Scientist: What is the starting design, and how does it sit on its target?

The target is a bacterial IraD/Gp25-like domain-containing protein: MLALFAPPPEPLTIPKSHKLYLVPTTFGDEFDPDFAPQPSSLAELPDIEPWLKRFVVSLLEIWIGQRAPQQLSRWCHRAIYQELIRKIGSINTLPKVRNIYRCQPIEGVEEVTVTLRFGDRIRSLVIRFEGVDKRWLCTELFLI

The binder is a nanobody: EVQLVESGGGLVQAGGSLRLSCVASGIIVRDAILAWYRQPPGNERDWVATIKGDRSNYADSVKGRFTVSRDNAKNTLYLQMNSLEPEDTATYYCWDVIRNIWGQGTLVTVSS

The predicted pose of the binder on its target:
């Protein structure tokens, strides 16, 4: 068991730079309901805690260039996946996870802040997951 | 069709140096995200290094000893390996990270 949790978190400032992605931006057809993601109930979704841990490890390995980004393609909104690819190589060491803070602003949405130690520097990984099509889909992703 | 062909492996004594090459066809090395992996005998493949643009990242076990680089005119990726140790003995693979395409490997043996 990774020691990913710490005492109850203090509030963090989280930048918001993306629209809601439950109505995804697709080429030429934002209004086609047959291609829109379908919200899932909590019973249809995997447990967030073990899934989040696997997602964060995979993400960091992709960013250092160790893991193929396609391994997360099904779990990222298309715009987020393109940003993920652009950021390959943007970190040069794997950080240590300090704390994970979660909130559930509405059912089926998880807003997560992971504090990461890069040597003597602390950075925050800000992630939004939305439960759609029986999976957690990353719709916001920032390292600040 | 994309092909990656490694060469330059061989037998070298501990403390020595070796340069591996990976010649690419079907892609442009300047624009690709390329990596080196190695597979020690009887073990899993281990990440060694990745290059993207002007940036390179290395596994902790090789930092300071190995350098990844490329020659865009020859469409070739290199791995310069210095201060070699017996633990560096492995088959070294070139990998296109985005396309998930691997070369055939080149064997490096470091004798004590």
């Amino acid at each position: 068991m990774l020691a990913l949790f710490a005492p109850p978190p203090e509030p963090l400032t989280i930048p918001k730079s993306h629209k809601l992605y439950l109505v995804p931006t697709t080429f030429g057809d934002e209004f086609d309901p047959d291609f829109a993601p379908q919200p899932s109930s909590l019973a249809e979704l995997p447990d967030i805690e073990p899934w989040l841990k696997r997602f964060v490890v995979s993400l960091l390995e992709i960013w250092i260039g160790q893991r193929a980004p396609q391994q997360l393609s099904r779990w990222c909104h298309r715009a987020i996946y393109q940003e993920l690819i652009r950021k390959i190589g943007s970190i040069n060491t794997l950080p240590k996870v300090r704390n994970i803070y979660r909130c559930q602003p509405i059912e089926g949405v998880e807003e997560v802040t992971v504090t990461l130690r890069f040597g003597d520097r602390i950075r925050s990984l800000v992630i939004r997951f939305e439960g759609v099509d029986k999976r957690w889909l990353c719709t916001e992703l920032f390292l600040i | 069709e994309v092909q990656l062909v490694e060469s330059g492996g061989g037998l070298v004594q501990a403390g020595g140096s070796l340069r591996l090459s990976c010649v690419a066809s079907g892609i442009i090395v300047r624009d690709a995200i390329l990596a080196w992996y190695r597979q020690p005998p009887g073990n899993e493949r281990d990440w060694v290094a990745t290059i993207k643009g002007d940036r390179s990242n290395y596994a902790d076990s090789v930092k300071g000893r190995f350098t990844v680089s490329r020659d865009n005119a020859k469409n070739t990726l290199y791995l310069q390996m210095n201060s070699l140790e017996p633990e560096d003995t492995a088959t070294y693979y070139c990998w296109d990270v985005i396309r998930n395409i691997w070369g055939q490997g080149t064997l490096v043996t470091v004798s004590s």

Colleague: All structures and binding outcomes here are computed, not measured. Numbering is sequential along each chain, not by an antibody scheme.

The binder covers two target loops and their flanking helices. Its framework Y37 hydrogen-bonds to the backbone of target Q66, and W47 rests against I64 and Q66. CDR1 reaches target I88, CDR2 makes hydrogen bonds to the backbone around both loops, and CDR3 lies along Q66 to Q70.

Scientist: What does R99L in the binder's CDR3 do?

Colleague: It is predicted to be very damaging. R99 only grazes target Q70, yet with leucine there is no reliable binding pose. Losing the charge may matter, but the contacts don't explain it.

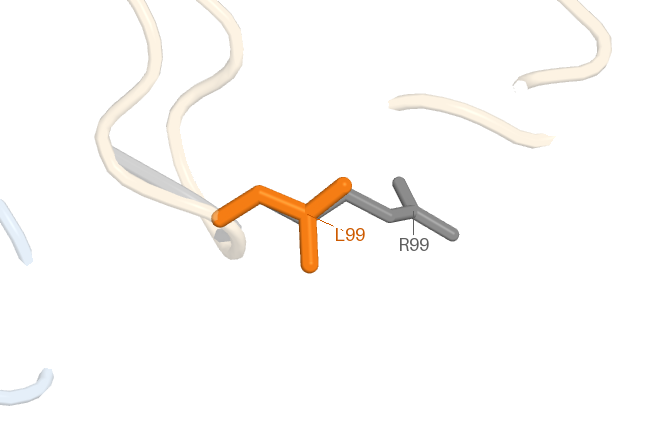
R99L on the earlier pose, with no target residue close enough to draw; close-ups show old side chains gray, new ones orange and target residues blue. Throughout, dashed lines are the polar contacts of just the one model drawn; the description keeps to bonds found in a majority of the models.

Scientist: And W95G, V97H and I98R, all in CDR3?

Colleague: Together they are expected to hurt badly, leaving no dependable pose. W95 covers target Q66, R67 and A68, V97 brushes that stretch, and I98's backbone bonds to Q70. Glycine removes a broad aromatic surface, though any of the mutations could be responsible.

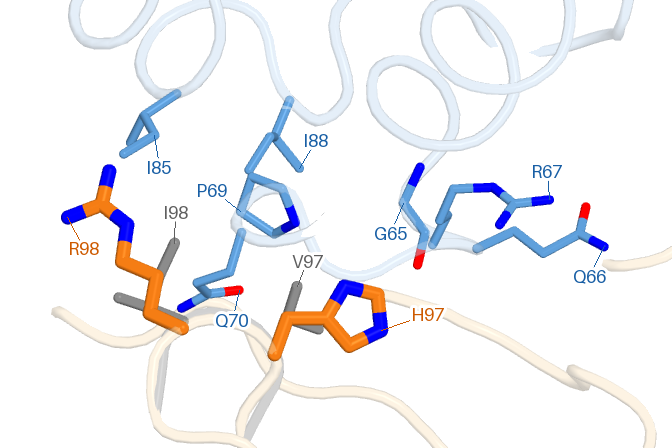
V97H and I98R on the earlier pose, near target G65, Q66, R67, Q70, I85 and I88.

Scientist: What about K52R in CDR2?

Colleague: That is computed to be favorable, giving the best design so far. Lysine hydrogen-bonds to the backbone of target R86 and I88. Arginine keeps those bonds, adds I85, and packs against R86 instead of I88. Its broad guanidinium group plausibly suits the carbonyls at this helix end.

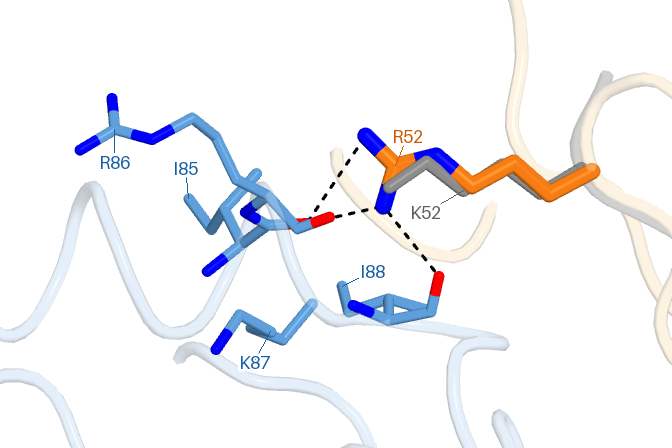
K52R beside target I85, R86, K87 and I88.

Scientist: Building on that, V97P in CDR3?

Colleague: Proline is predicted to be severely damaging. Valine lightly touches target G65, R67 to Q70, and I88, while the variant finds no convincing pose. Proline restricts the backbone and lacks an amide hydrogen, so it may distort the loop.

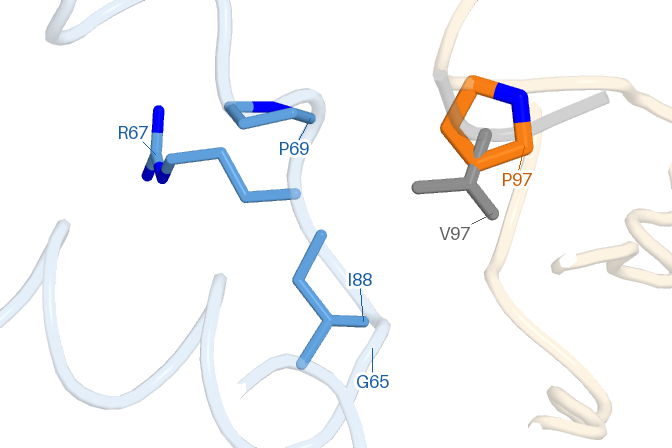
V97P on the earlier pose, near target G65, R67, P69 and I88.

Scientist: How about G53D and R55K in CDR2, with R99K and N100D in CDR3?

Colleague: The set is expected to help, and becomes the best design so far. R55's bond to the backbone of target G89 disappears, as do the faint touches of R99 on Q70 and N100 on A68 and Q70. None of the new residues holds a steady contact. Added negative charge might suit this arginine-bearing site, but no single mutation can be credited.

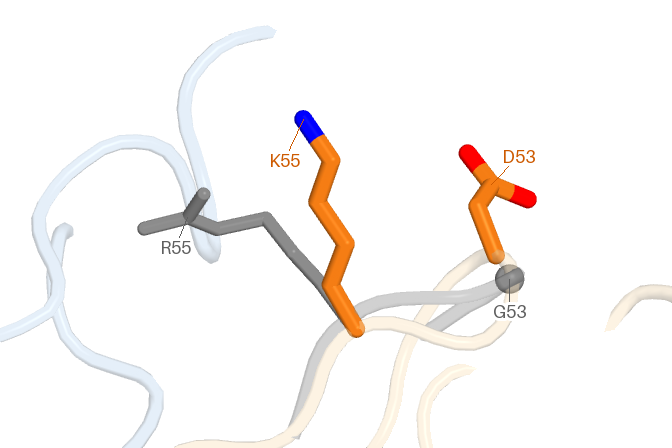
R55K and G53D, with the old binder laid onto the new pose and no target residue close enough to draw.

Scientist: Then I33W in CDR1, N57Q in CDR2, and K99Q and D100E in CDR3?

Colleague: This design is computed to be strongly unfavorable, with no trustworthy pose. Binder I33 rests on target I88, while N57 bonds to the backbone of I64 and I91 and packs against I64 and N92. Tryptophan may crowd the former spot, and glutamine may overshoot the latter.

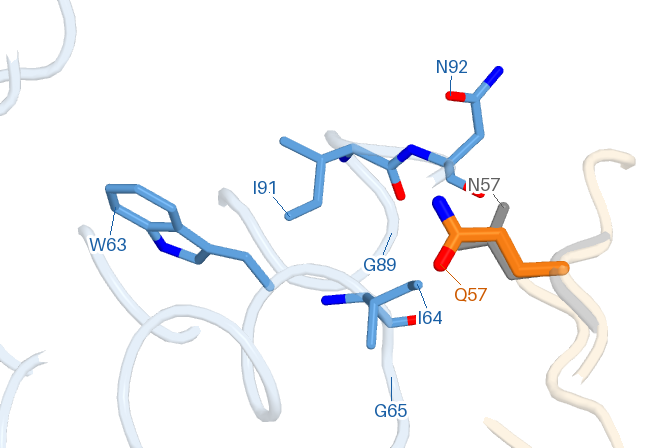
N57Q on the earlier pose, near target I64, G65, I91 and N92.

Scientist: What happens with R52L and N57F in CDR2, plus V97M and I98L in CDR3?

Colleague: They are expected to hurt greatly, and no clear pose emerges. Leucine and phenylalanine cannot make the side-chain hydrogen bonds of R52 and N57, a likely cost. The mutations also reshape V97 and I98, which by now leans on target I85.

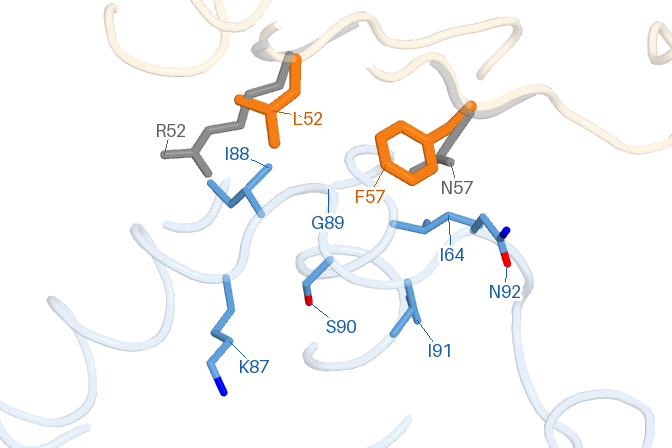
N57F and R52L on the earlier pose, near target I64, I88, I91 and N92.

Scientist: And I33M with K99I and D100Q?

Colleague: The combination is predicted to be highly damaging, without a reliable pose. Only I33 has a steady contact to lose, on target I88. As with R99L, position 99 loses its positive charge, but its role isn't isolated here.

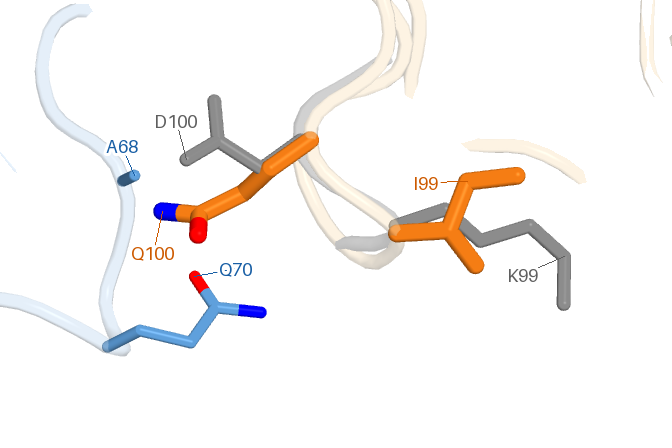
D100Q and K99I on the earlier pose, near target A68 and Q70.

Scientist: What of I33V, T50P, R52L and D100E?

Colleague: These are computed to be very unfavorable, with no settled pose. T50, in CDR2, nestles against target G65 and bonds to its backbone. Proline removes that hydroxyl while leucine removes R52's hydrogen-bond donors, so both target loops may lose their anchors.

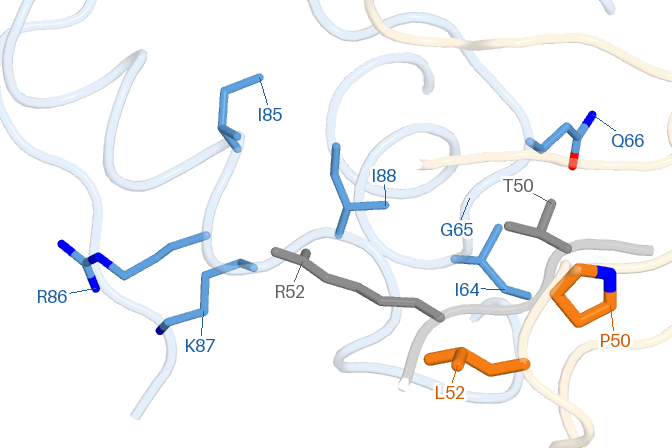
R52L and T50P on the earlier pose, near target G65, I85, R86 and I88.

Scientist: Suppose we take I33F alone?

Colleague: It is expected to hurt severely. Isoleucine fits against target I88, whereas phenylalanine yields no credible pose. Both are hydrophobic, so the ring's size or shape is the likelier problem.

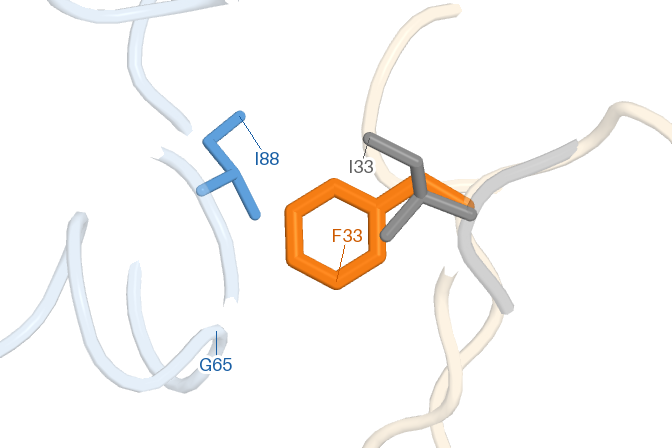
I33F on the earlier pose, near target G65 and I88.

Scientist: How do T50S, R52H and V97I fare?

Colleague: They are predicted to be very damaging, and the pose becomes uncertain. Serine keeps the hydroxyl but drops a methyl beside target G65. Histidine may be too short to replace R52's bonds to I85, R86 and I88, and isoleucine adds bulk near R67 to P69. Their effects can't be separated.

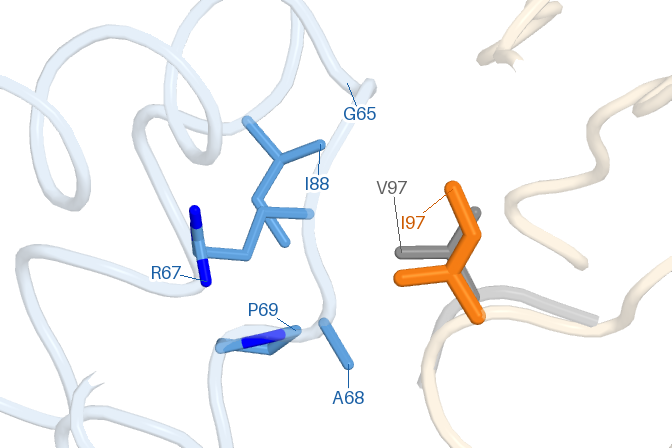
V97I on the earlier pose, near target G65, R67, A68, P69 and I88.

Scientist: And I33S, T50A, R52H and N57D?

Colleague: That design is computed to be heavily unfavorable, lacking any firm pose. Serine offers target I88 little hydrophobic surface, alanine has no hydroxyl for G65, and histidine shortens position 52. Aspartate lacks the side-chain donor that N57 can offer the target backbone.

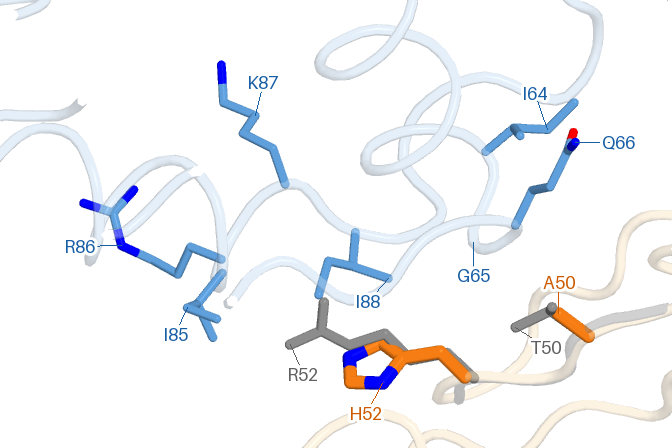
R52H and T50A on the earlier pose, near target G65, I85, R86 and I88.

Scientist: What about R52L, N57V, W95L and K99P?

Colleague: The group is expected to hurt badly, with no dependable pose. CDR2 loses polar groups facing the target backbone, and CDR3 loses the ring covering Q66 to A68 while gaining a proline. Any of these could contribute.

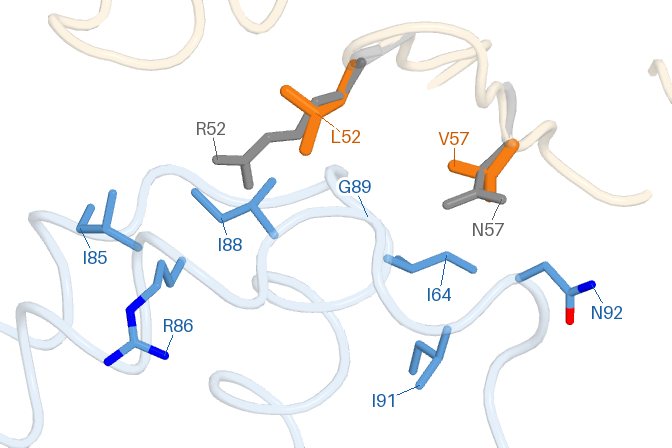
N57V and R52L on the earlier pose, near target I64, I85, R86, I88 and I91.

Scientist: Now R30K and I33V in CDR1, with S56A in CDR2?

Colleague: This is predicted to be advantageous, making it the best design so far. Positions 30 and 56 have no steady contact before or after. The smaller V33 only skims target I88, and binder I98 now packs there. Valine may make room for CDR3, though its effect isn't isolated.

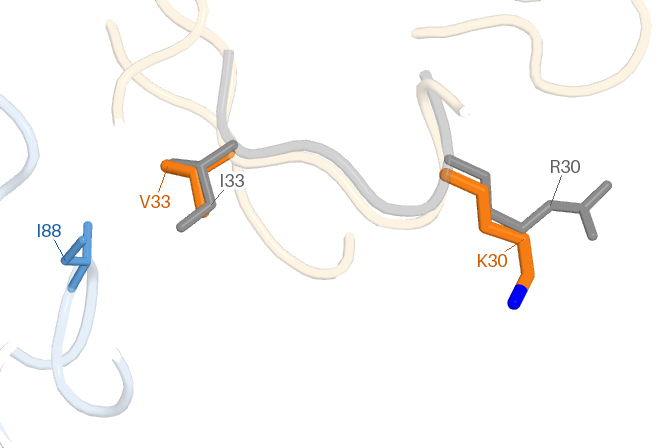
I33V and R30K, with target I88.

Scientist: What does R52K do in that design?

Colleague: Returning to lysine is computed to be unfavorable. Like arginine, it bonds to the backbone of target I85, R86 and I88 and packs against I88, but binder I98 loses its own packing on I88. Arginine's advantage may therefore involve how it seats the binder, beyond which residues it reaches.

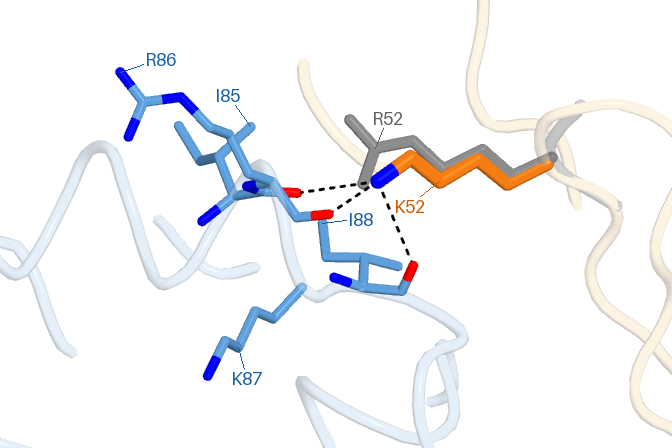
R52K, with the old binder laid onto the new pose, beside target I85, R86, K87 and I88.

Scientist: Back with arginine there, what about V97L?

Colleague: Leucine is expected to hurt. It presses against target G65, R67, A68 and P69, which valine merely brushes. More contact isn't automatically better, and the space may suit valine's compact shape.

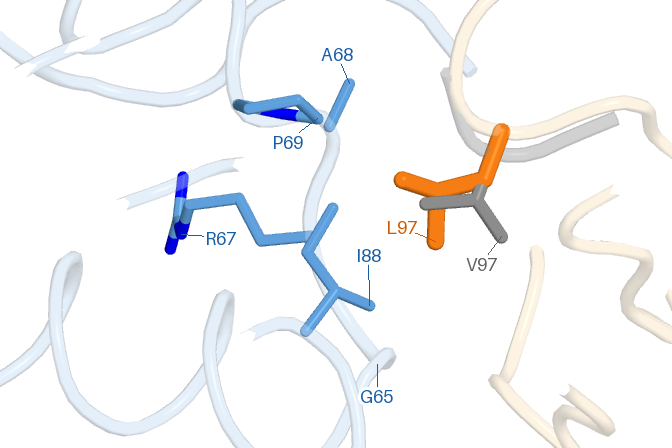
V97L beside target G65, R67, A68, P69 and I88.

Scientist: And V33K, N57Y and W95H?

Colleague: They are predicted to be severely damaging, leaving no reliable pose. Lysine brings charge toward hydrophobic target I88, tyrosine replaces the small amide bonded to I64 and I91, and histidine offers less cover for Q66 to A68. The cause could be shared.

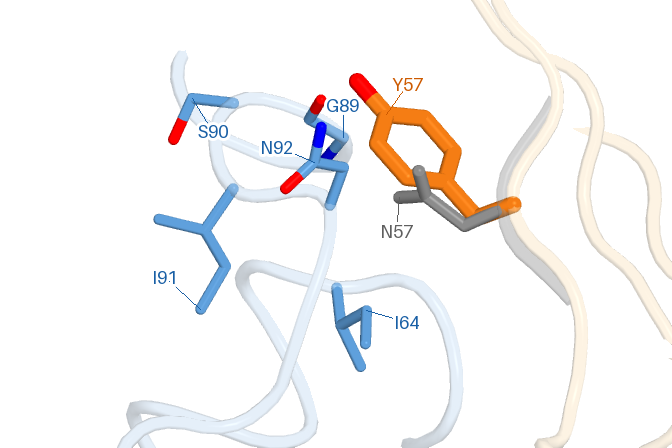
N57Y on the earlier pose, near target I64, G89, I91 and N92.

Scientist: Which design comes out best overall?

Colleague: The one carrying R30K, I33V, K52R, G53D, R55K, S56A, R99K and N100D. It is computed to be far more favorable than the start, with a confidently predicted interface.

Its sequence is: EVQLVESGGGLVQAGGSLRLSCVASGIIVKDAVLAWYRQPPGNERDWVATIRDDKANYADSVKGRFTVSRDNAKNTLYLQMNSLEPEDTATYYCWDVIKDIWGQGTLVTVSS

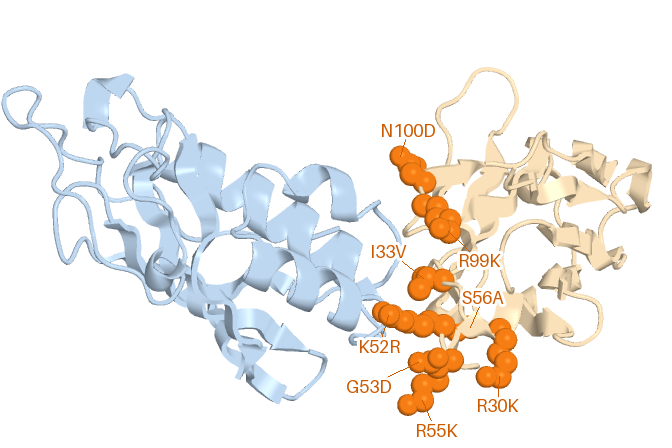
The final complex, with the target pale blue, the binder pale orange and side chains that differ from the start as orange spheres.

Scientist: So what does this target want from a binder?

Colleague: The predictions favor polar side chains that meet its exposed backbone: binder Y37 at target Q66, T50 at G65, N57 at I64 and I91, and R52 at I85, R86 and I88. Around these, aromatic W47 and W95 cover the I64 to A68 stretch, and hydrophobic I98 packs against I85 and I88 while its backbone bonds to Q70. Arginine over lysine at 52 is directly supported, whereas Y37 and W47 are never varied and positions 50, 57, 95 and 98 change only in groups.

They also favor compact residues such as valine at 33 and 97, and possibly a positive charge at 99. Avoid phenylalanine at 33, proline or leucine at 97 and leucine at 99, and be wary of removing CDR2's hydrogen-bonding groups at 50, 52 and 57.